The target was the RNase III domain of ribonuclease 3 from Pseudothermotoga lettingae.

Target sequence: LIDFMEKIGYRFYEPELLYNALCHSSYAHEQKQRGRKDVESNERLEFLGDAVIDLLLAEYLYLEFPEASEGVMAKVKAAIASEEALAQIARDINLGRYMFLGRGEEVSSGRERDSLLADMLEAVVAAVYIDGG

Starting minibinder sequence: GEERRRAILERAERVQVEMDAVQRRRGRAFFAAPNEDALTAFFYDFILRALRFMLRNDDDIDDEILDIAERALEIMEAFLRRQ

Computed backbone of the complex, before any changes:
């Protein structure tokens, strides 16, 4: 995980947050079946990360682009936060290499799927936000 | 038009090279705690990568969106000069 922190230029105060963000529900489920109680899926972080991205983009657009109409702001935010854009960002930072996936997801090429990459990037953004905020 | 979009994309690619260098330097700082600039750099890198994706792949980009992209790059360049 230190390699990933170096890649994104952010060192966590609480590295457990990053570990949680990288734990897909399939992995967490398998670990709980094996008796591990401290492994949670990243779904709650994903939920938070979606809101964090929306807020930060809206705030950035509002503060830095006072002459932009709401329609333009909405269009730009939608393009930047789209599943395709998020998945490509995730690929640019090799996020797939650091995922913790269950066996079924691994066999079905989950590391390369747009929806999983986008969702996990949202979870990582949430983790950075909580750790640094 | 298309020439302006391409020029802005080329500028964004150059900014990404500088951002990558800053992020690599920050990631290697063994005892540095996260600070406000580290969070800013993380989110600017996120925005920059998304912007480059949009400029490469979206066929429906007008001058108003290109104005936003250009201003965002100016903000990021100023930030990087302070790094």

All structures and binding outcomes below were predicted from models of the complex, and none was measured.

Round 1 made two changes to the starting binder, R24N in helix 1 and I68M in helix 3. In their presence, predicted binding appeared unaffected. Position 24 only grazed target Glu6 with either side chain. Met68 kept the isoleucine's contact with target Phe65 and also reached Ala68, Val72 and Val76, while binder Ala33 stopped packing against target Tyr13. The wider hydrophobic coverage brought no net gain, and the starting design remained the current lead.

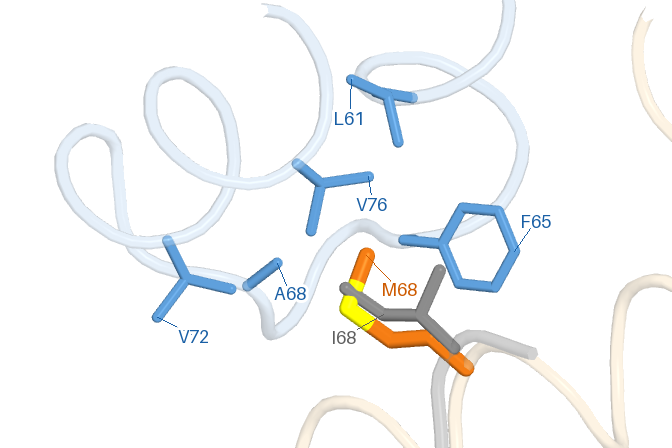
I68M, with the old side chain in gray, the new one in orange, and target Leu61, Phe65, Ala68, Val72 and Val76 in blue. These views use one predicted model apiece and draw its polar contacts as dashes; some don't hold up in repeat predictions, and the text doesn't count them.

In round 2, the R26L and I47V variant's predicted binding outperformed the current lead's. In helix 1, Leu26 only brushed target Gly9, where arginine had packed. In helix 2, the smaller Val47 traded packing against target Tyr60 for light contact with Leu57 and Tyr60. The loop between these helices changed its grip: backbone hydrogen bonds to target Tyr13 now came from binder Phe31 and Ala33 instead of Pro34. Trimming the side chains may have let the binder settle better, though neither change was tested alone. Both were carried forward.

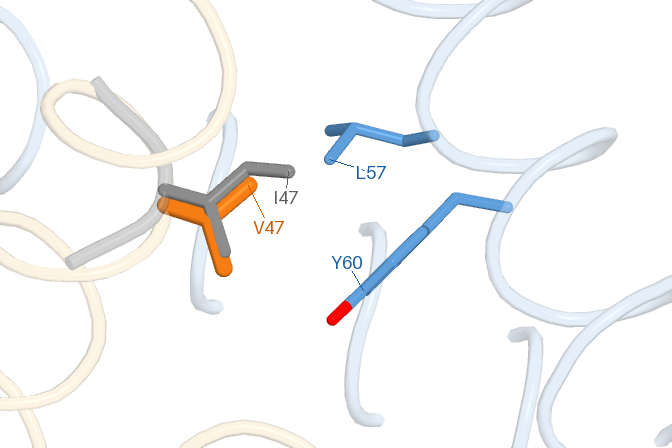
I47V beside target Leu57 and Tyr60.

In round 3, the binder bearing F30E and R71Y was predicted to engage the target less tightly than the current lead. Glu30, in the first loop, lost the phenylalanine's faint contact with target Arg11. In helix 3, Tyr71 still lay against target Phe65 but replaced the salt bridge to Glu64 with a hydrogen bond and packing. Binder Arg28 also lost its salt bridge to target Glu6, and binder Phe31 its backbone bond to target Tyr13, so a disturbed loop may have contributed. The pair was dropped.

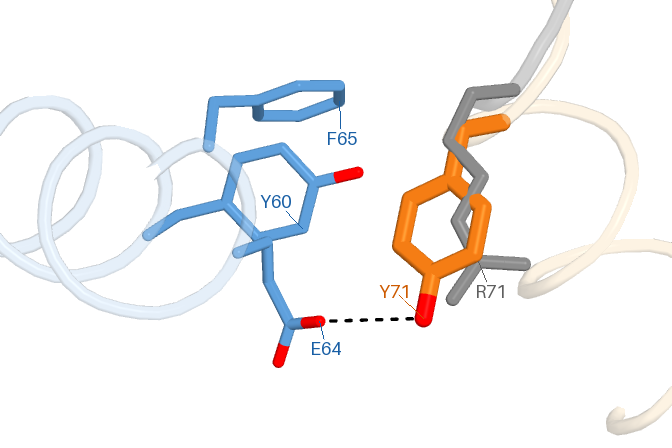
R71Y with target Tyr60, Glu64 and Phe65.

Round 4 tried A50G in helix 2. With the current lead as the baseline, it raised predicted affinity. Ala50 had rested against target Ile80, whereas glycine only skimmed Ile80 and Ile89. Binder Leu51 took over the packing against Ile80, and binder Ile68 reached target Val72. Glycine usually costs helix stability, but removing the methyl group may have let the neighboring side chains seat more closely. A50G joined the lead.

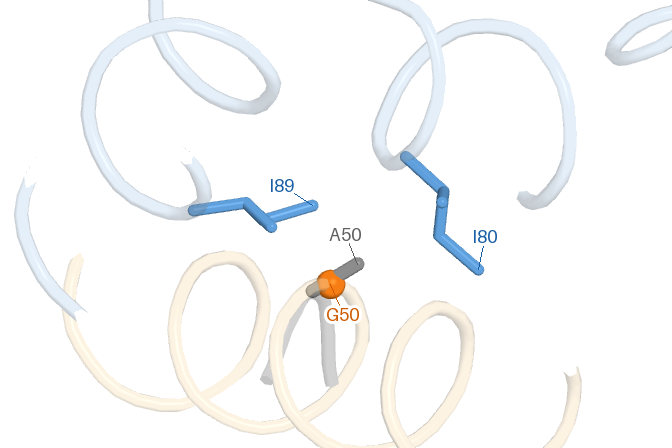
A50G near target Ile80 and Ile89.

With P34V and E64R in place for round 5, the binder underperformed the current lead in the predictions. Pro34, in the first loop, had nestled against target Tyr13 and Gly132. Valine made no lasting contact, and the backbone bond from binder Ala33 to target Tyr13 disappeared. Position 64 in helix 3 stayed against target Val72 despite the charge reversal. The contacts pointed to the loop as the likelier cause, and neither change was kept.

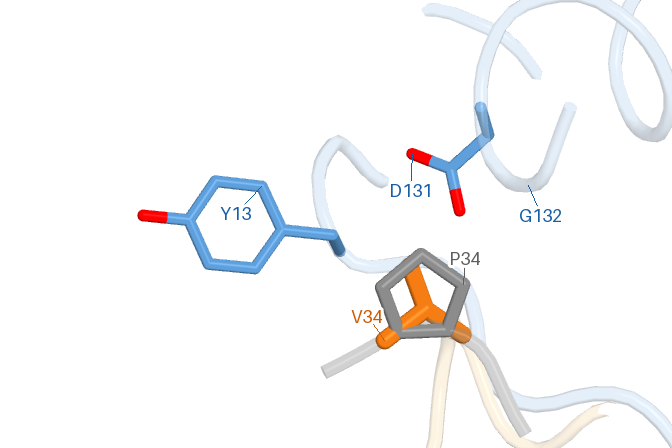
P34V with target Tyr13, Asp131 and Gly132.

Round 6 tested P34W alone, and in its presence modelled binding appeared greatly diminished. Tryptophan also failed to hold target Tyr13 and Gly132, and binder Phe43 came away from target Leu57. Since both a small and a large hydrophobic replacement lost contact, proline's constrained backbone probably helped shape this loop. Pro34 stayed.

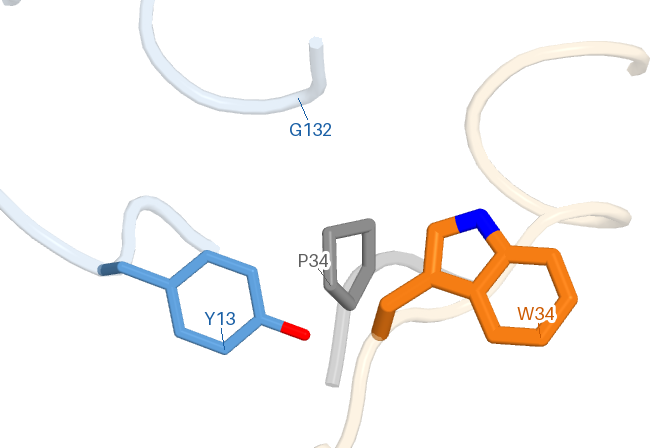
P34W beside target Tyr13 and Gly132.

In round 7, the L39F variant's computed binding paralleled the current lead's. Early in helix 2, Leu39 had contacted target Tyr10 and Gly132. The phenyl ring instead met Val128, Tyr129 and Gly133, while binder Ala38 picked up target Tyr10. This looked like an even exchange of nonpolar packing, and leucine was retained.

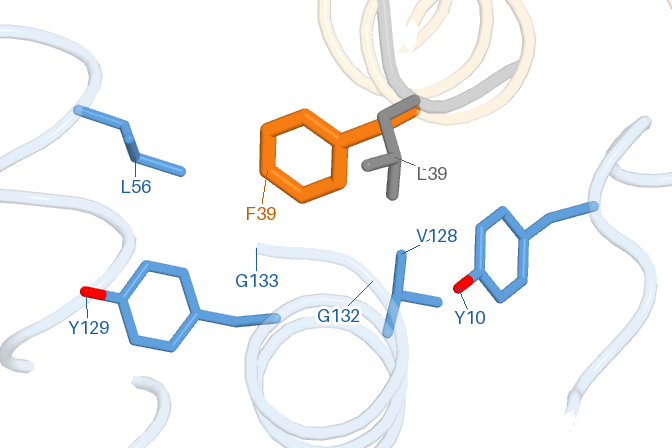
L39F among target Tyr10, Leu56, Val128, Tyr129, Gly132 and Gly133.

The round 8 binder, bearing F30Y and D58N, was expected to engage the target about as tightly as the current lead. Neither aromatic residue at position 30 held a steady contact, and Asn58, in the second loop, gave up only a glancing touch on target Ala79. Binder Asp60 lost its backbone hydrogen bond and salt bridge to target Lys75, but binder Asp62 formed a new salt bridge to that lysine, perhaps compensating. The lead was unchanged.

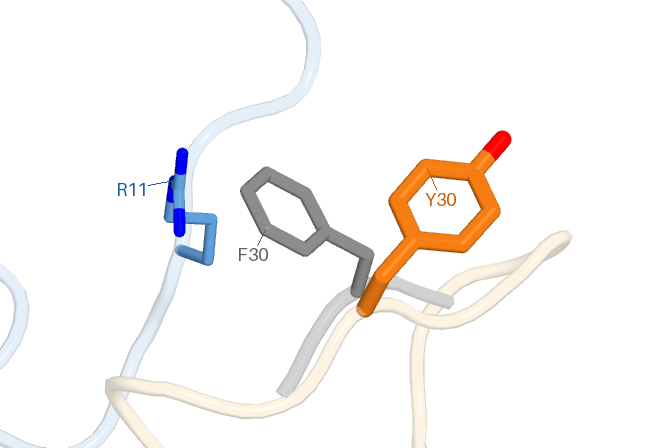
F30Y near target Arg11.

Round 9 placed F43Y and R49Y in helix 2. Relative to the current lead, they sharply lowered predicted affinity. Phe43 had covered target Leu56, Leu57 and Tyr60, but tyrosine kept only Leu56, possibly because its hydroxyl suited that nonpolar patch poorly. Tyr49 still touched target Ile89 and Asp92 but lost the arginine's reach to Ile93 and its salt bridge to Asp92. New helix 3 contacts with target Tyr60 and Glu64 did not offset these losses. Either change could have been responsible, and both were discarded.

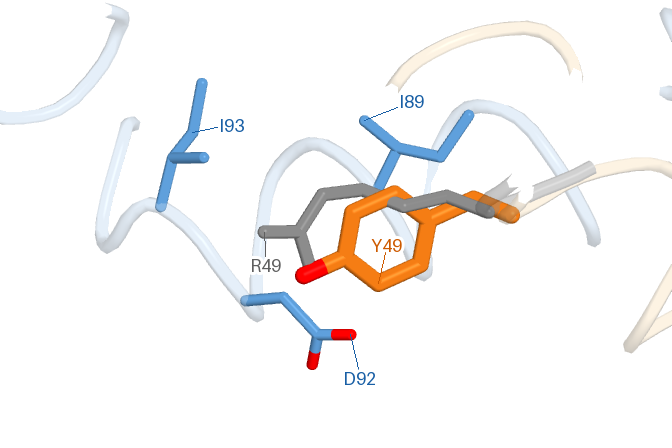
R49Y with target Ile89, Asp92 and Ile93.

With N35R and A72S in place in round 10, the binder was predicted to outperform the current lead. At the start of helix 2, Asn35 had scarcely reached target Tyr13. The longer arginine lay against Tyr13 and Gly132 and hydrogen-bonded to the backbone of Asp131 and Gly132. In helix 3, Ser72 turned a marginal contact with target Tyr60 into a hydrogen bond. Binder Phe31 also settled against target Arg11 and Tyr13 as binder Ala33 and Pro34 let go. The added polar bonds plausibly explained the gain, though their shares were not separated. Both changes entered the lead.

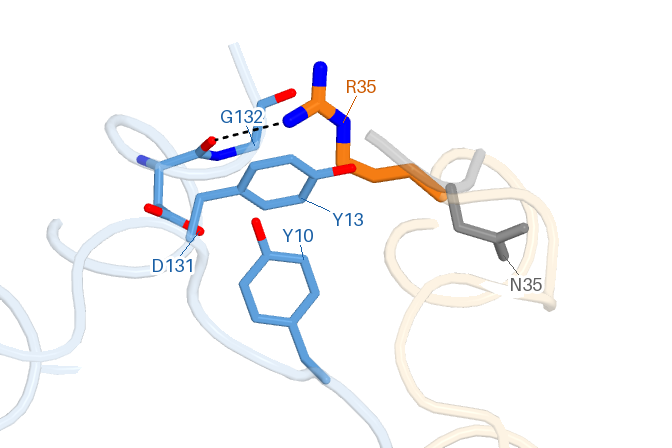
N35R with target Tyr10, Tyr13, Asp131 and Gly132.

Round 11 combined L26E and F53L, and predicted binding appeared diminished. Glu26 lost the light touch on target Gly9. Late in helix 2, Leu53 kept target Glu84 and Ala85 but not Gln88, which the phenyl ring had reached. The whole binder shifted, and its Gln23 and Gly27 lost their hydrogen bonds to target Ile8 and Arg11. The movement could not be assigned to one change, and neither was adopted.

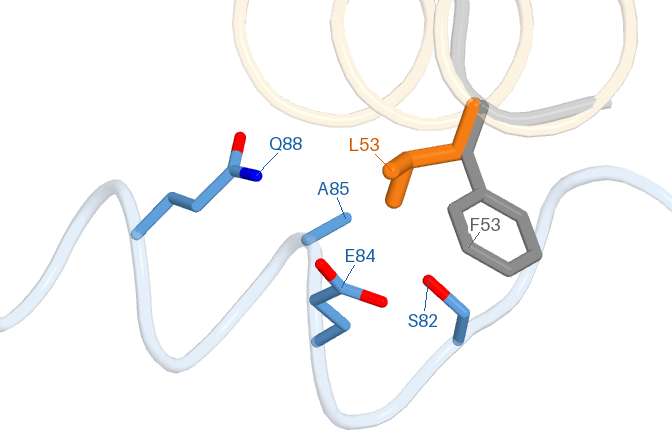
F53L near target Ser82, Glu84, Ala85 and Gln88, with the old binder laid onto the new pose.

In round 12, the R49V and E64S variant's modelled binding fell far below the current lead's. Val49 contacted target Ala85, Gln88 and Ile89, but this short, uncharged side chain lost Ile93 and the salt bridge to Asp92. Ser64 stayed against target Val72. Helix 1 again lost its hydrogen bonds to target Ile8 and Arg11. Together with round 9, this suggested that Arg49 was an important anchor, although it was never replaced alone. The pair was set aside.

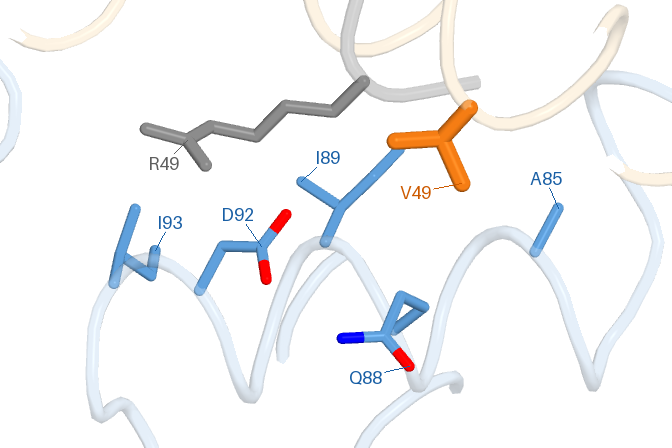
R49V with target Ala85, Gln88, Ile89, Asp92 and Ile93.

In round 13, the binder bearing F53A and M54E engaged the target less tightly in the model than the current lead did. Ala53 no longer reached target Glu84, Ala85 or Gln88. Glu54 kept the methionine's contact with target Ala79 but set a charge against a nonpolar residue. The salt bridge to target Lys75 passed from binder Asp60 to Asp62, and binder Ile65 left that lysine. Lost aromatic packing and a poorly placed charge may both have counted, and the lead stood.

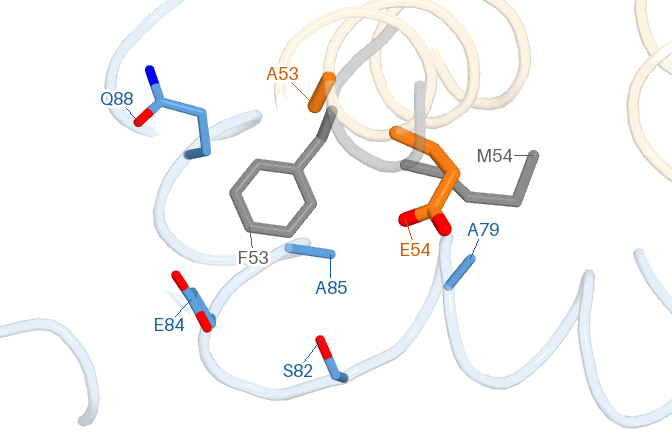
F53A and M54E beside target Ala79, Ser82, Glu84, Ala85 and Gln88.

Round 14 tried R71E, which kept predicted affinity at the current lead's level. Glutamate leaned on target Phe65 as arginine had. Tolerance of a charge reversal suggested that this contact relied on the side chain's aliphatic stem rather than its tip. The change was not carried forward.

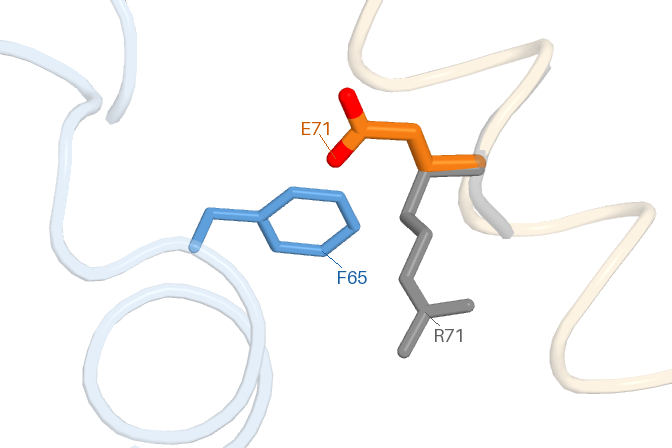
R71E next to target Phe65.

With I68L and S72D in place for round 15, the binder matched the current lead in computed binding. Leu68 covered target Phe65 and Val76 just as isoleucine had. Asp72 preserved the hydrogen bond to target Tyr60 and added contact with Phe65. Helix 2 gained some packing, although its Leu51 left target Ile80. Both replacements seemed to fill the old roles, and the lead stayed as it was.

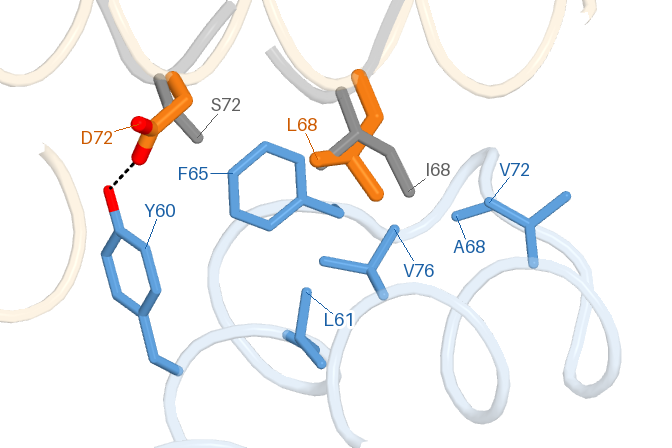
I68L and S72D with target Tyr60, Leu61, Phe65, Ala68, Val72 and Val76.

Round 16 paired F53S with S72W, and in their presence predicted binding appeared much diminished. Ser53 only grazed target Ala85 and Gln88. Trp72 spread across target Tyr60, Leu61, Phe65 and Ile80 but gave up the hydrogen bond to Tyr60. Binder Phe31 and Phe46 lost target Tyr13 and Leu57, respectively. The bulky indole may have unsettled the fit, adding to the cost of removing the ring at position 53. Neither change was kept.

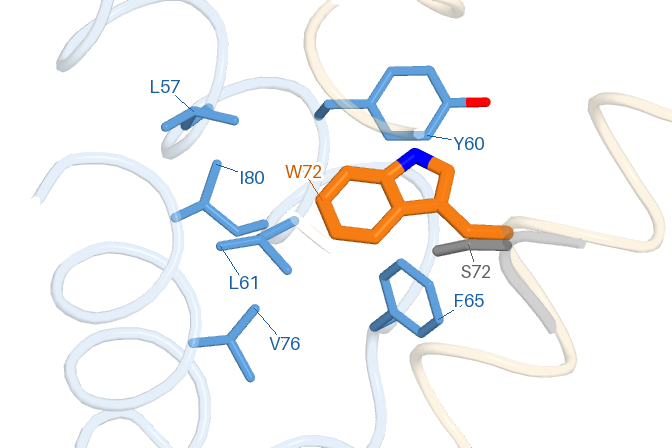
S72W among target Leu57, Tyr60, Leu61, Phe65, Val76 and Ile80.

In round 17, the F30L variant's predicted binding paralleled the current lead's. Phe30 packed against target Arg11 in this lead, whereas leucine merely brushed it, and binder Phe31 lost its packing against target Arg11 and Tyr13. These loop contacts apparently contributed little. Phe30 was retained.

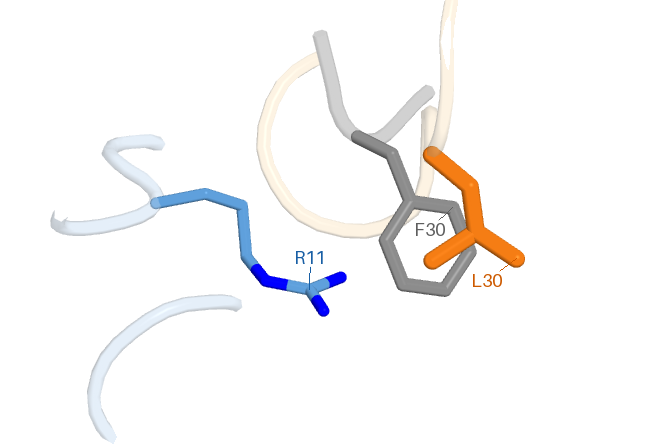
F30L beside target Arg11.

The round 18 binder, bearing A38E and L51W in helix 2, was predicted to engage the target as tightly as the current lead. Glu38 made fuller contact with target Tyr10 than alanine had, and Trp51 lay against target Val76 in place of Ile80. Binder Arg35 moved its hydrogen bonds from target Asp131 and Gly132 to Tyr10, Tyr13 and the backbone of Arg11. The exchanges seemed to balance, and the lead was unchanged.

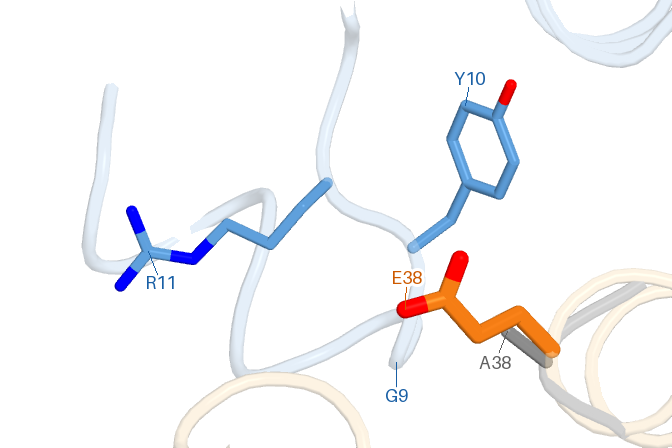
A38E near target Gly9, Tyr10 and Arg11.

Round 19 introduced G27K and L51M, which lowered computed affinity relative to the current lead. In helix 1, Gly27 had made a backbone hydrogen bond to target Arg11. Lysine instead formed a salt bridge with target Glu6 while binder Arg28 lost its own, so the new ion pair probably only replaced an existing one. Met51 had looser contact with target Ile80 than leucine did, and binder Phe31 left target Tyr13. Either change could have contributed, and both were dropped.

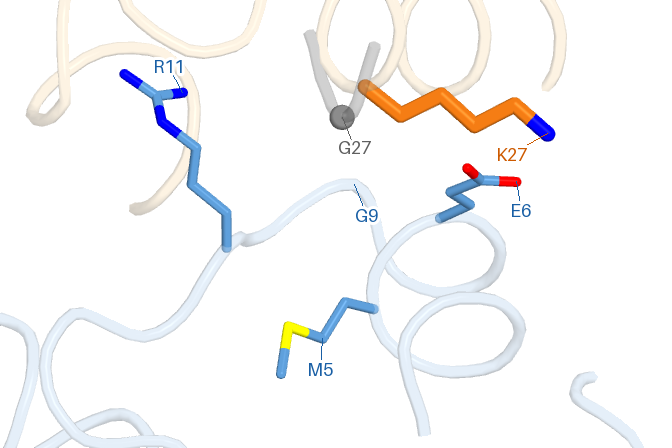
G27K with target Met5, Glu6, Gly9 and Arg11.

The best design overall was the lead from round 10, carrying R26L, N35R, I47V, A50G and A72S. Its predicted binding was far better than that of the starting design, and its interface was modelled with confidence.

Final sequence: GEERRRAILERAERVQVEMDAVQRRLGRAFFAAPREDALTAFFYDFVLRGLRFMLRNDDDIDDEILDIAERSLEIMEAFLRRQ

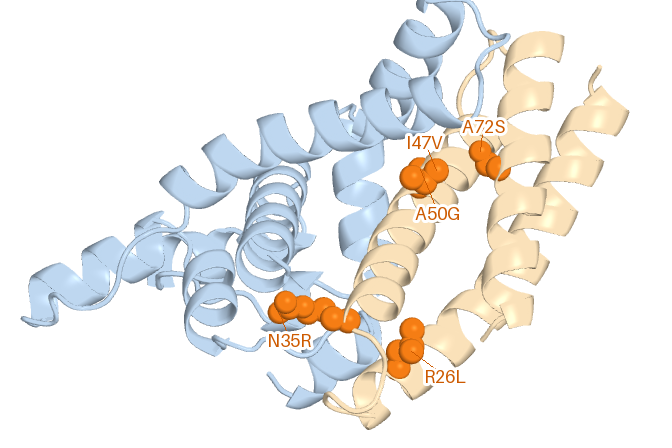
The whole final complex, with the target in pale blue, the binder in pale orange, and side chains that differ from the start as orange spheres.

The predictions favored a hydrophobic face on binder helix 2. Its Leu39, Phe42, Phe43 and Phe46 covered a target surface that included Ile8, Tyr10, Ile53, Leu56, Leu57, Leu86 and Val125, although Phe42 and Phe46 were never varied. Smaller residues suited the binder positions just beyond them: glycine at 50 and, tested together with Leu26, valine at 47. Variants that replaced Arg49, which paired with target Asp92, or Phe53, which spanned target Glu84 to Gln88, all fared worse, though each carried another change too.

Around this core, the models favored a binder with proline at 34, a long hydrogen-bond donor at 35, and a small polar residue at 72 to meet target Tyr60. Binder Gln23 and Gly27 held target Ile8 and Arg11, and an acidic residue in the second loop paired with target Lys75. Binder positions 30, 39 and 68 accepted other hydrophobic side chains, and 71 accepted either charge. The predictions argued against replacing Pro34, trading away the Arg49 salt bridge, shrinking Phe53, or adding bulk at 27 or 72 at the expense of a hydrogen bond.